# Replacements in an antibody Fv against a Selenomonas helix-turn-helix protein

The binder covered a mostly helical surface, where exposed methionines, a leucine and a proline lay beside a more polar helix bearing asparagine, aspartate and lysine. This surface belonged to a putative YlxM/p13-like helix-turn-helix protein from Selenomonas.

Target sequence: MNQKSKDARSQLKRATRREFERLVYEAMLTPMQEHIIRLHIVKDVSVPIIAMRMALSETTVRNNLAAIYDKVAKI

Starting Fv: VH: EVQLVQSGAEVKKPGASVKVSCKASGYTFTQFSIYWVRQAPGQGLEWIGEIYAGSGNKNFNEKFKSRATLTVDTSTSTAYLELSSLRSEDTAVYYCARNPHFDYWGQGTLVTVSS VL: DIQMTQSPSSLSASVGDRVTITCKASQNIDIYVAWFQQKPGKAPKGLIRSANKLLSGVPSRFSGSGSGTDFTLTISSLQPEDFATYYCQQGLFMPLTFGQGTKVEIK

Residues were numbered sequentially along each chain, not by an antibody convention. All structures were computed rather than measured, as was every gain, loss or tie in binding.

At the start, the heavy chain met the target's loop at M28 and L29 and its helix from N64 to K74. The light chain covered target Y25, P31, M32, H35, M54 and L56. Each round modified the best design so far, called the reference.

## Round 1: heavy-chain Q31R

As for heavy-chain Q31R, the binder ended up with far better predicted binding. The CDR-H1 glutamine had only grazed target K74, whereas arginine hydrogen-bonded to the backbone of target E26. Arginine has the reach and the donor groups for such a bond, but this did not establish that the bond or the charge caused the gain. The replacement was carried forward.

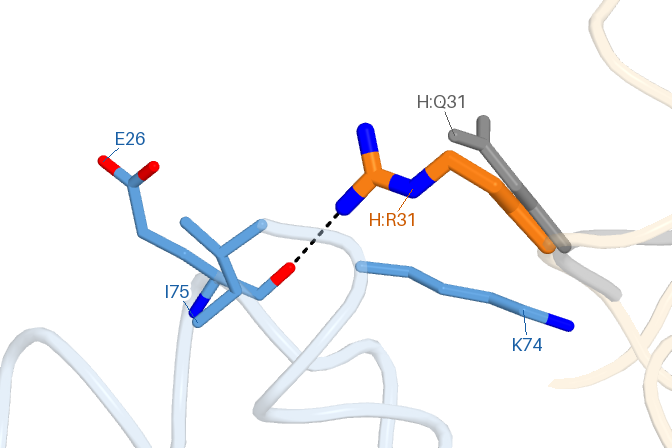
Heavy-chain Q31R near target E26, K74 and I75, with the old side chain gray, the new one orange and target residues blue. Only one of the repeated predictions is pictured each time, with dashes for its possible hydrogen bonds; the text follows the consensus of the predictions, so the two can differ.

## Round 2: heavy-chain S33D

The bottom line on heavy-chain S33D was improved predicted binding. Serine in this CDR-H1 position had scarcely reached target K71. Aspartate formed a salt bridge with that lysine and rested against target T30, so a short acidic side chain probably helped by complementing the nearby positive charge. This variant became the reference.

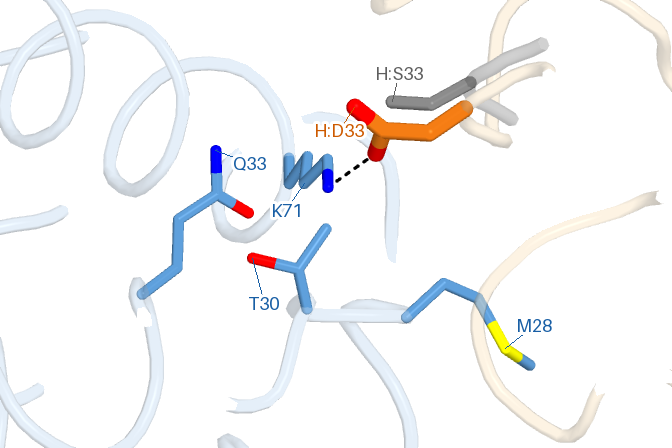
Heavy-chain S33D with target M28, T30, Q33 and K71.

## Round 3: heavy-chain F102E; light-chain D30Y, G91Q and M94L

Judged against the reference, heavy-chain F102E with light-chain D30Y, G91Q and M94L conferred improved computed binding. In CDR-L1, Y30 lay against target H35, which aspartate had only brushed. In CDR-L3, Q91 added packing with target P31 and kept the backbone-to-backbone hydrogen bond to target M32, while L94 preserved methionine's contacts with target M32 and L56. Heavy-chain position 102, in CDR-H3, had no stable contact before or after.

The added packing may have helped, but no replacement could be credited individually. All four were kept.

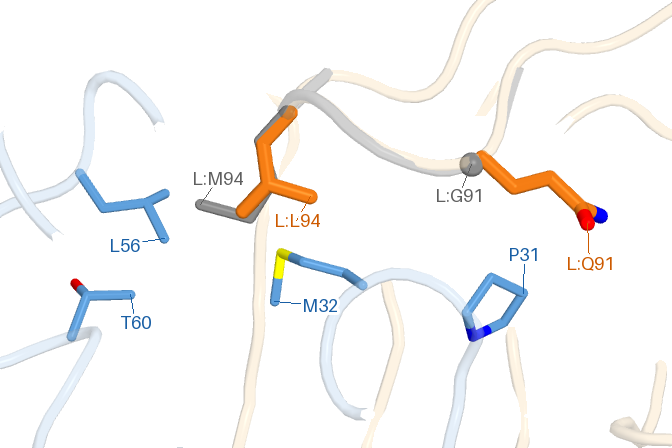
Light-chain M94L and G91Q with target P31, M32, L56 and T60.

## Round 4: heavy-chain E50D and Y52I; light-chain Y32Q and L94Y

The complex carrying heavy-chain E50D and Y52I with light-chain Y32Q and L94Y was predicted to hold together far less tightly than the reference. In CDR-H2, Y52 had lain across target A67, D70 and K71 and hydrogen-bonded to target D70 and K74. Isoleucine, lacking both ring and hydroxyl, made only glancing contacts. Heavy-chain D50 and D33 both lost touch with target T30, and heavy-chain G54 and N57 lost their hydrogen bonds.

Light-chain Q32 kept target P31 but lost H35, and light-chain Y94 kept target M32 but lost L56. With losses across both chains, no single cause could be assigned, and the reference stood.

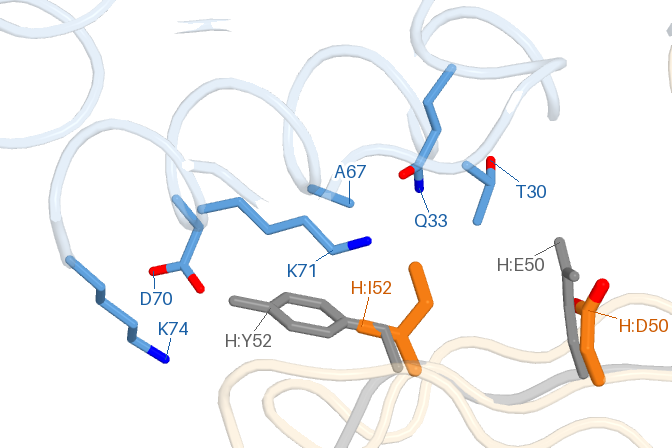
Heavy-chain Y52I and E50D with target T30, A67, D70, K71 and K74.

## Round 5: heavy-chain F32Y

Toward the target, the heavy-chain F32Y variant was predicted to be about as good a binder as the reference. Either ring in this CDR-H1 position leaned on target M28, suggesting that the aromatic surface served the methionine contact and the hydroxyl added little. Phenylalanine was retained.

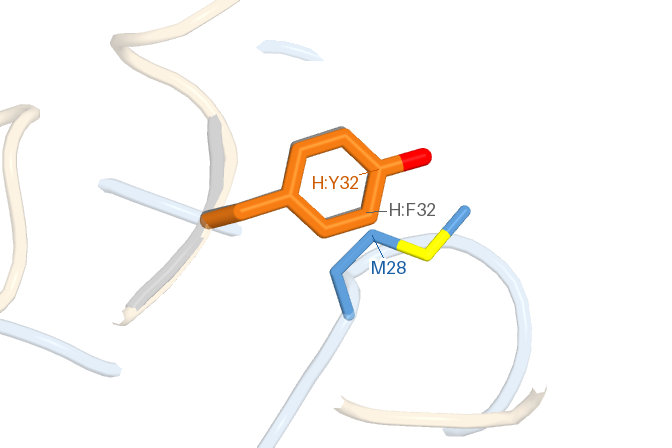
Heavy-chain F32Y beside target M28.

## Round 6: heavy-chain N57W and N59Y; light-chain Y32G and F93L

With heavy-chain N57W and N59Y and light-chain Y32G and F93L, the modelled grip on the target loosened greatly. In CDR-H2, W57 spread over target N63, A66 and A67 but gave up asparagine's hydrogen bond to target N64. Heavy-chain Y59 still bonded to that residue and also met target T60. The backbone hydrogen bond to target K74 shifted from heavy-chain G54 to heavy-chain T30.

Light-chain L93 stayed against target M54, but light-chain G32 lost the tyrosine's packing with target P31 and H35 and its hydrogen bond to the histidine. The new contacts apparently could not offset the losses, and nothing was kept.

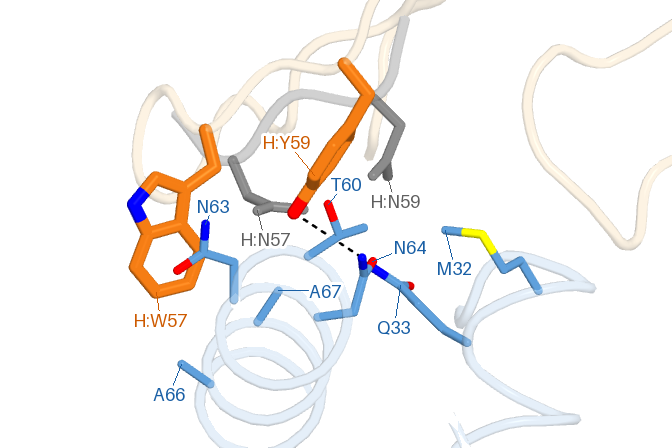
Heavy-chain N57W and N59Y with target T60, N63, N64, A66 and A67.

## Round 7: heavy-chain E50D

As for heavy-chain E50D alone, the binder was expected to bind about as well as before. The CDR-H2 glutamate had just reached target T30, and the shorter aspartate made no lasting contact. That touch seemed dispensable, making E50D an unlikely sole cause of the decline in round 4. Glutamate stayed.

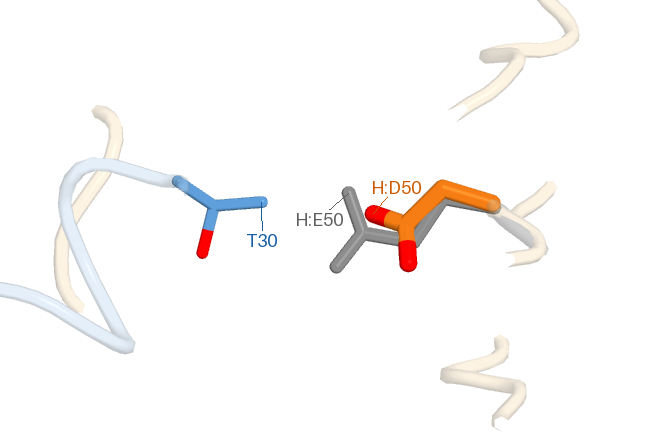
Heavy-chain E50D near target T30.

## Round 8: heavy-chain R31E

The bottom line on heavy-chain R31E was that predicted binding hardly changed. Glutamate lost the hydrogen bond to the target E26 backbone and only skimmed target A27, M28 and K71. Heavy-chain T30 again took over from G54 in bonding to target K74.

Since reversing the charge was tolerated, neither a positive charge nor arginine's bond appeared necessary, and the contacts left the large gain of round 1 unexplained. Arginine remained in the reference.

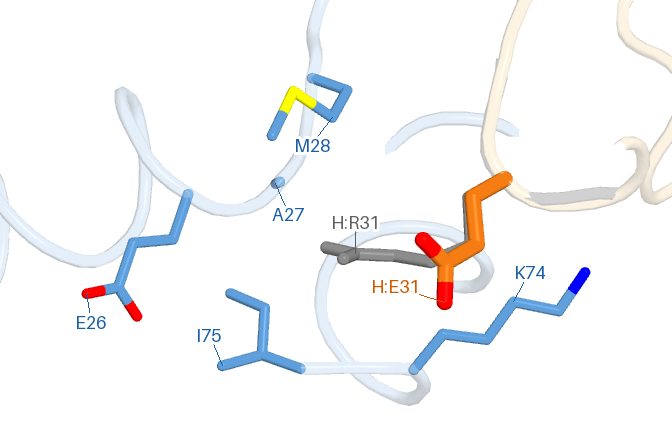
Heavy-chain R31E with target E26, A27, M28, K74 and I75.

## Round 9: heavy-chain Y52F, S55A and N59P; light-chain L94M

The complex with heavy-chain Y52F, S55A and N59P and light-chain L94M was computed to be far less tight than the reference. Heavy-chain F52 kept the ring's packing but could not hydrogen-bond to target D70 or K74. Also in CDR-H2, A55 lost a faint contact with target A67, and P59 lost the bond to target N64. Light-chain M94 packed as leucine had, but the backbone bonds from heavy-chain G54 and light-chain Q91 disappeared.

Lost hydrogen bonds were a plausible cause, though proline might also have strained the backbone. The set was dropped.

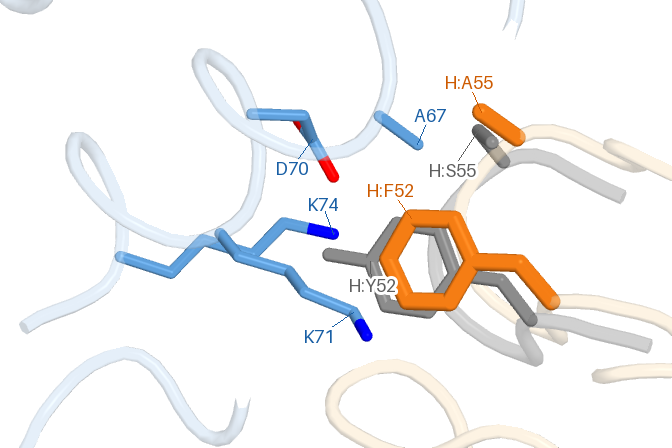
Heavy-chain Y52F and S55A with target A67, D70, K71 and K74.

## Round 10: heavy-chain Y52R

Against this target, the heavy-chain Y52R variant was a far worse predicted binder than the reference. The tyrosine's packing and hydrogen bonds gave way to a positive charge close to target K71. Heavy-chain D33 also left target T30, while heavy-chain G54 and N57 lost their bonds to target K74 and N64, respectively.

This replacement isolated position 52. Repulsion may have contributed, but the same neighboring contacts had vanished in the isoleucine variant, suggesting that tyrosine helped seat the surrounding loops. Tyrosine was retained.

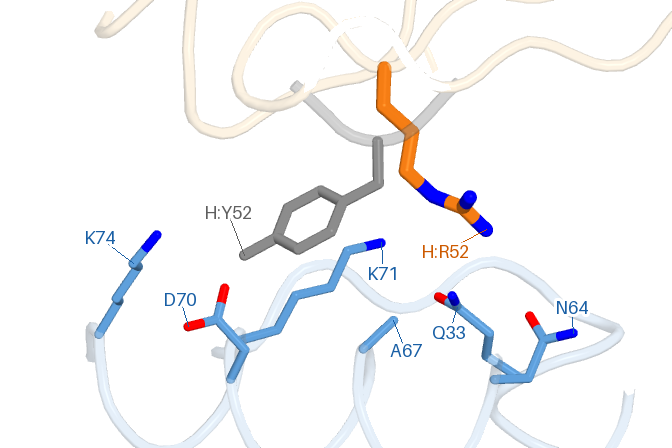
Heavy-chain Y52R with target N64, A67, D70, K71 and K74.

## Round 11: heavy-chain N99R

The modelled grip of the heavy-chain N99R variant neither tightened nor loosened appreciably. Neither side chain at this CDR-H3 position engaged the target consistently, which probably explained why the added size and charge mattered little. The replacement was not adopted.

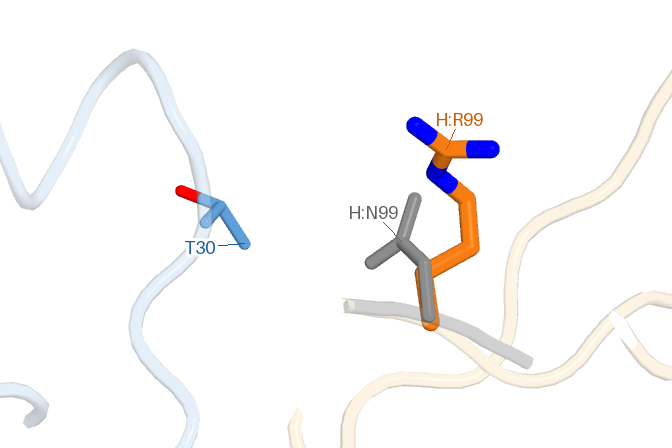
Heavy-chain N99R shown with target T30.

## Round 12: heavy-chain R31F, Y52Q and N59E; light-chain Y32L

As for heavy-chain R31F, Y52Q and N59E with light-chain Y32L, the binder ended up with far worse predicted binding. Heavy-chain F31 exchanged the bond to target E26 for packing against target K74, and heavy-chain E59 still bonded to target N64. Heavy-chain Q52 kept only the contact with target K71. Light-chain L32 covered target P31 and H35 but offered no hydrogen bond. Heavy-chain D33 lost its packing and G54 its backbone bond.

Removing two tyrosines that both packed and bonded was a likely, though unisolated, cause. The reference was unchanged.

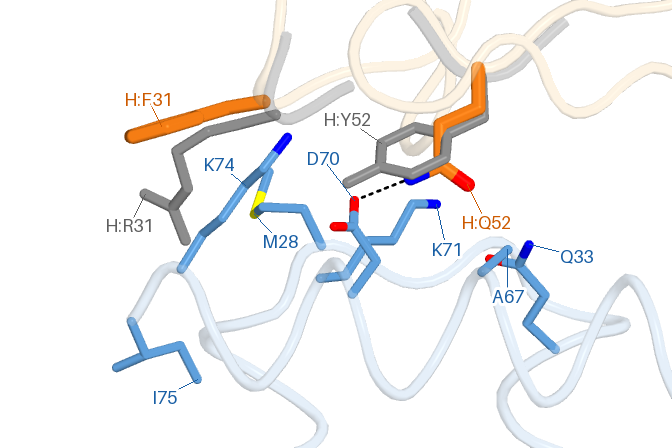
Heavy-chain Y52Q and R31F with target M28, A67, D70, K71 and K74.

## Round 13: heavy-chain R31I, E50R and Y52V; light-chain Y32D

The bottom line on heavy-chain R31I, E50R and Y52V with light-chain Y32D was much poorer computed binding. The variant could not be placed reliably on the target, so its contacts were unknown. It lacked the tyrosines that had engaged target D70, K74 and H35, as in rounds 4 and 12, but any structural explanation remained tentative. None of the replacements went forward.

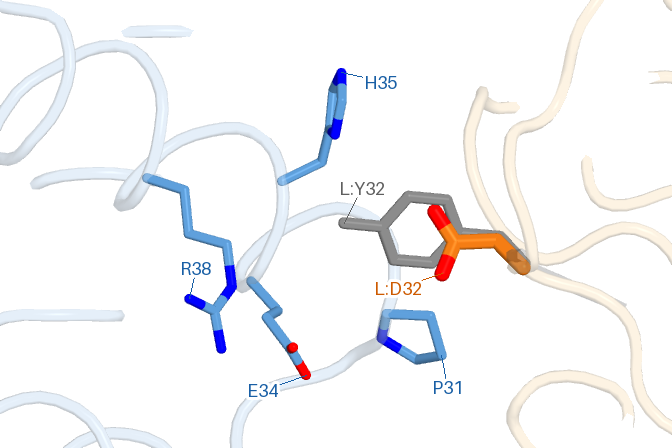
Light-chain Y32D, with the variant superimposed on the reference pose, near target P31, E34, H35 and R38.

## Round 14: light-chain R49L

Judged against the reference, light-chain R49L conferred essentially no change in predicted binding. This framework arginine had rested on target Y25 at the start but only grazed it in the reference, and leucine made no persistent contact. The position appeared peripheral, and arginine stayed.

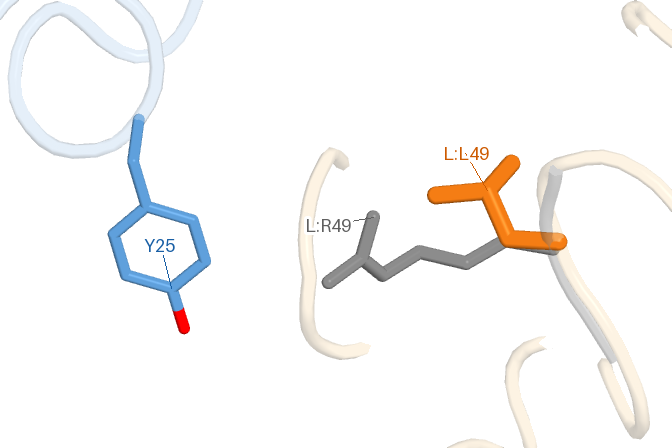
Light-chain R49L near target Y25.

## Round 15: heavy-chain G54S, N57R and N59R; light-chain Y30F

The complex bearing heavy-chain G54S, N57R and N59R with light-chain Y30F was predicted to hold less tightly than the reference. In CDR-H2, S54 hydrogen-bonded to target D70 and K74, where glycine's backbone had reached only the lysine. However, both arginines lost the bonds to target N64: heavy-chain R57 lay against target N63, and R59 found no regular partner. Light-chain F30 remained against target H35. Heavy-chain Y52 no longer packed against target D70, and light-chain Q91 lost its bond to target M32.

The long, charged arginines may have suited target N64 poorly, although the combination prevented firm attribution. The set was not kept.

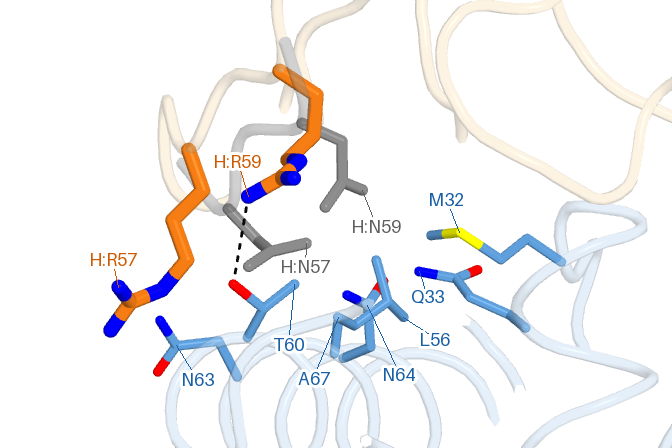
Heavy-chain N57R and N59R with target T60, N63, N64 and A67.

## The resulting design and the target's preferences

The best design came from round 3 and was predicted to bind far better than the start. It carried heavy-chain Q31R, S33D and F102E with light-chain D30Y, G91Q and M94L.

Final Fv: VH: EVQLVQSGAEVKKPGASVKVSCKASGYTFTRFDIYWVRQAPGQGLEWIGEIYAGSGNKNFNEKFKSRATLTVDTSTSTAYLELSSLRSEDTAVYYCARNPHEDYWGQGTLVTVSS VL: DIQMTQSPSSLSASVGDRVTITCKASQNIYIYVAWFQQKPGKAPKGLIRSANKLLSGVPSRFSGSGSGTDFTLTISSLQPEDFATYYCQQQLFLPLTFGQGTKVEIK

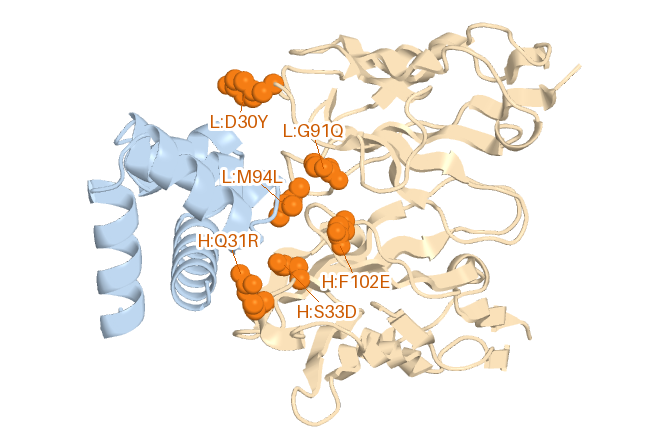
The whole final complex, with the target pale blue, the binder pale orange and side chains that differ from the start as orange spheres.

Along the target's polar helix, the predictions favored packing combined with matched polar groups. Heavy-chain Y52 supplied a ring for target A67, D70 and K71 and hydrogen bonds to target D70 and K74. Every variant lacking it fared far worse, although only arginine was tested alone. An acid at heavy-chain 33 complemented target K71, and heavy-chain N57 and N59 provided hydrogen bonds to target N64.

Over the less polar surface, the favored design placed heavy-chain F32 and P100 on target M28, light-chain F93 on target M54, and light-chain L94 on target M32 and L56. Light-chain Y30, Y32, Q91 and L92 together covered target P31 and H35, though the support for those that were varied came only from combined replacements.

Heavy-chain 31 did about equally well with arginine or glutamate, and heavy-chain 32, 50 and 99 and light-chain 49 tolerated the single replacements tried. The predictions argued against a positive charge at heavy-chain 52 and, less directly, against removing light-chain Y32 or giving up the hydrogen bonds to target N64.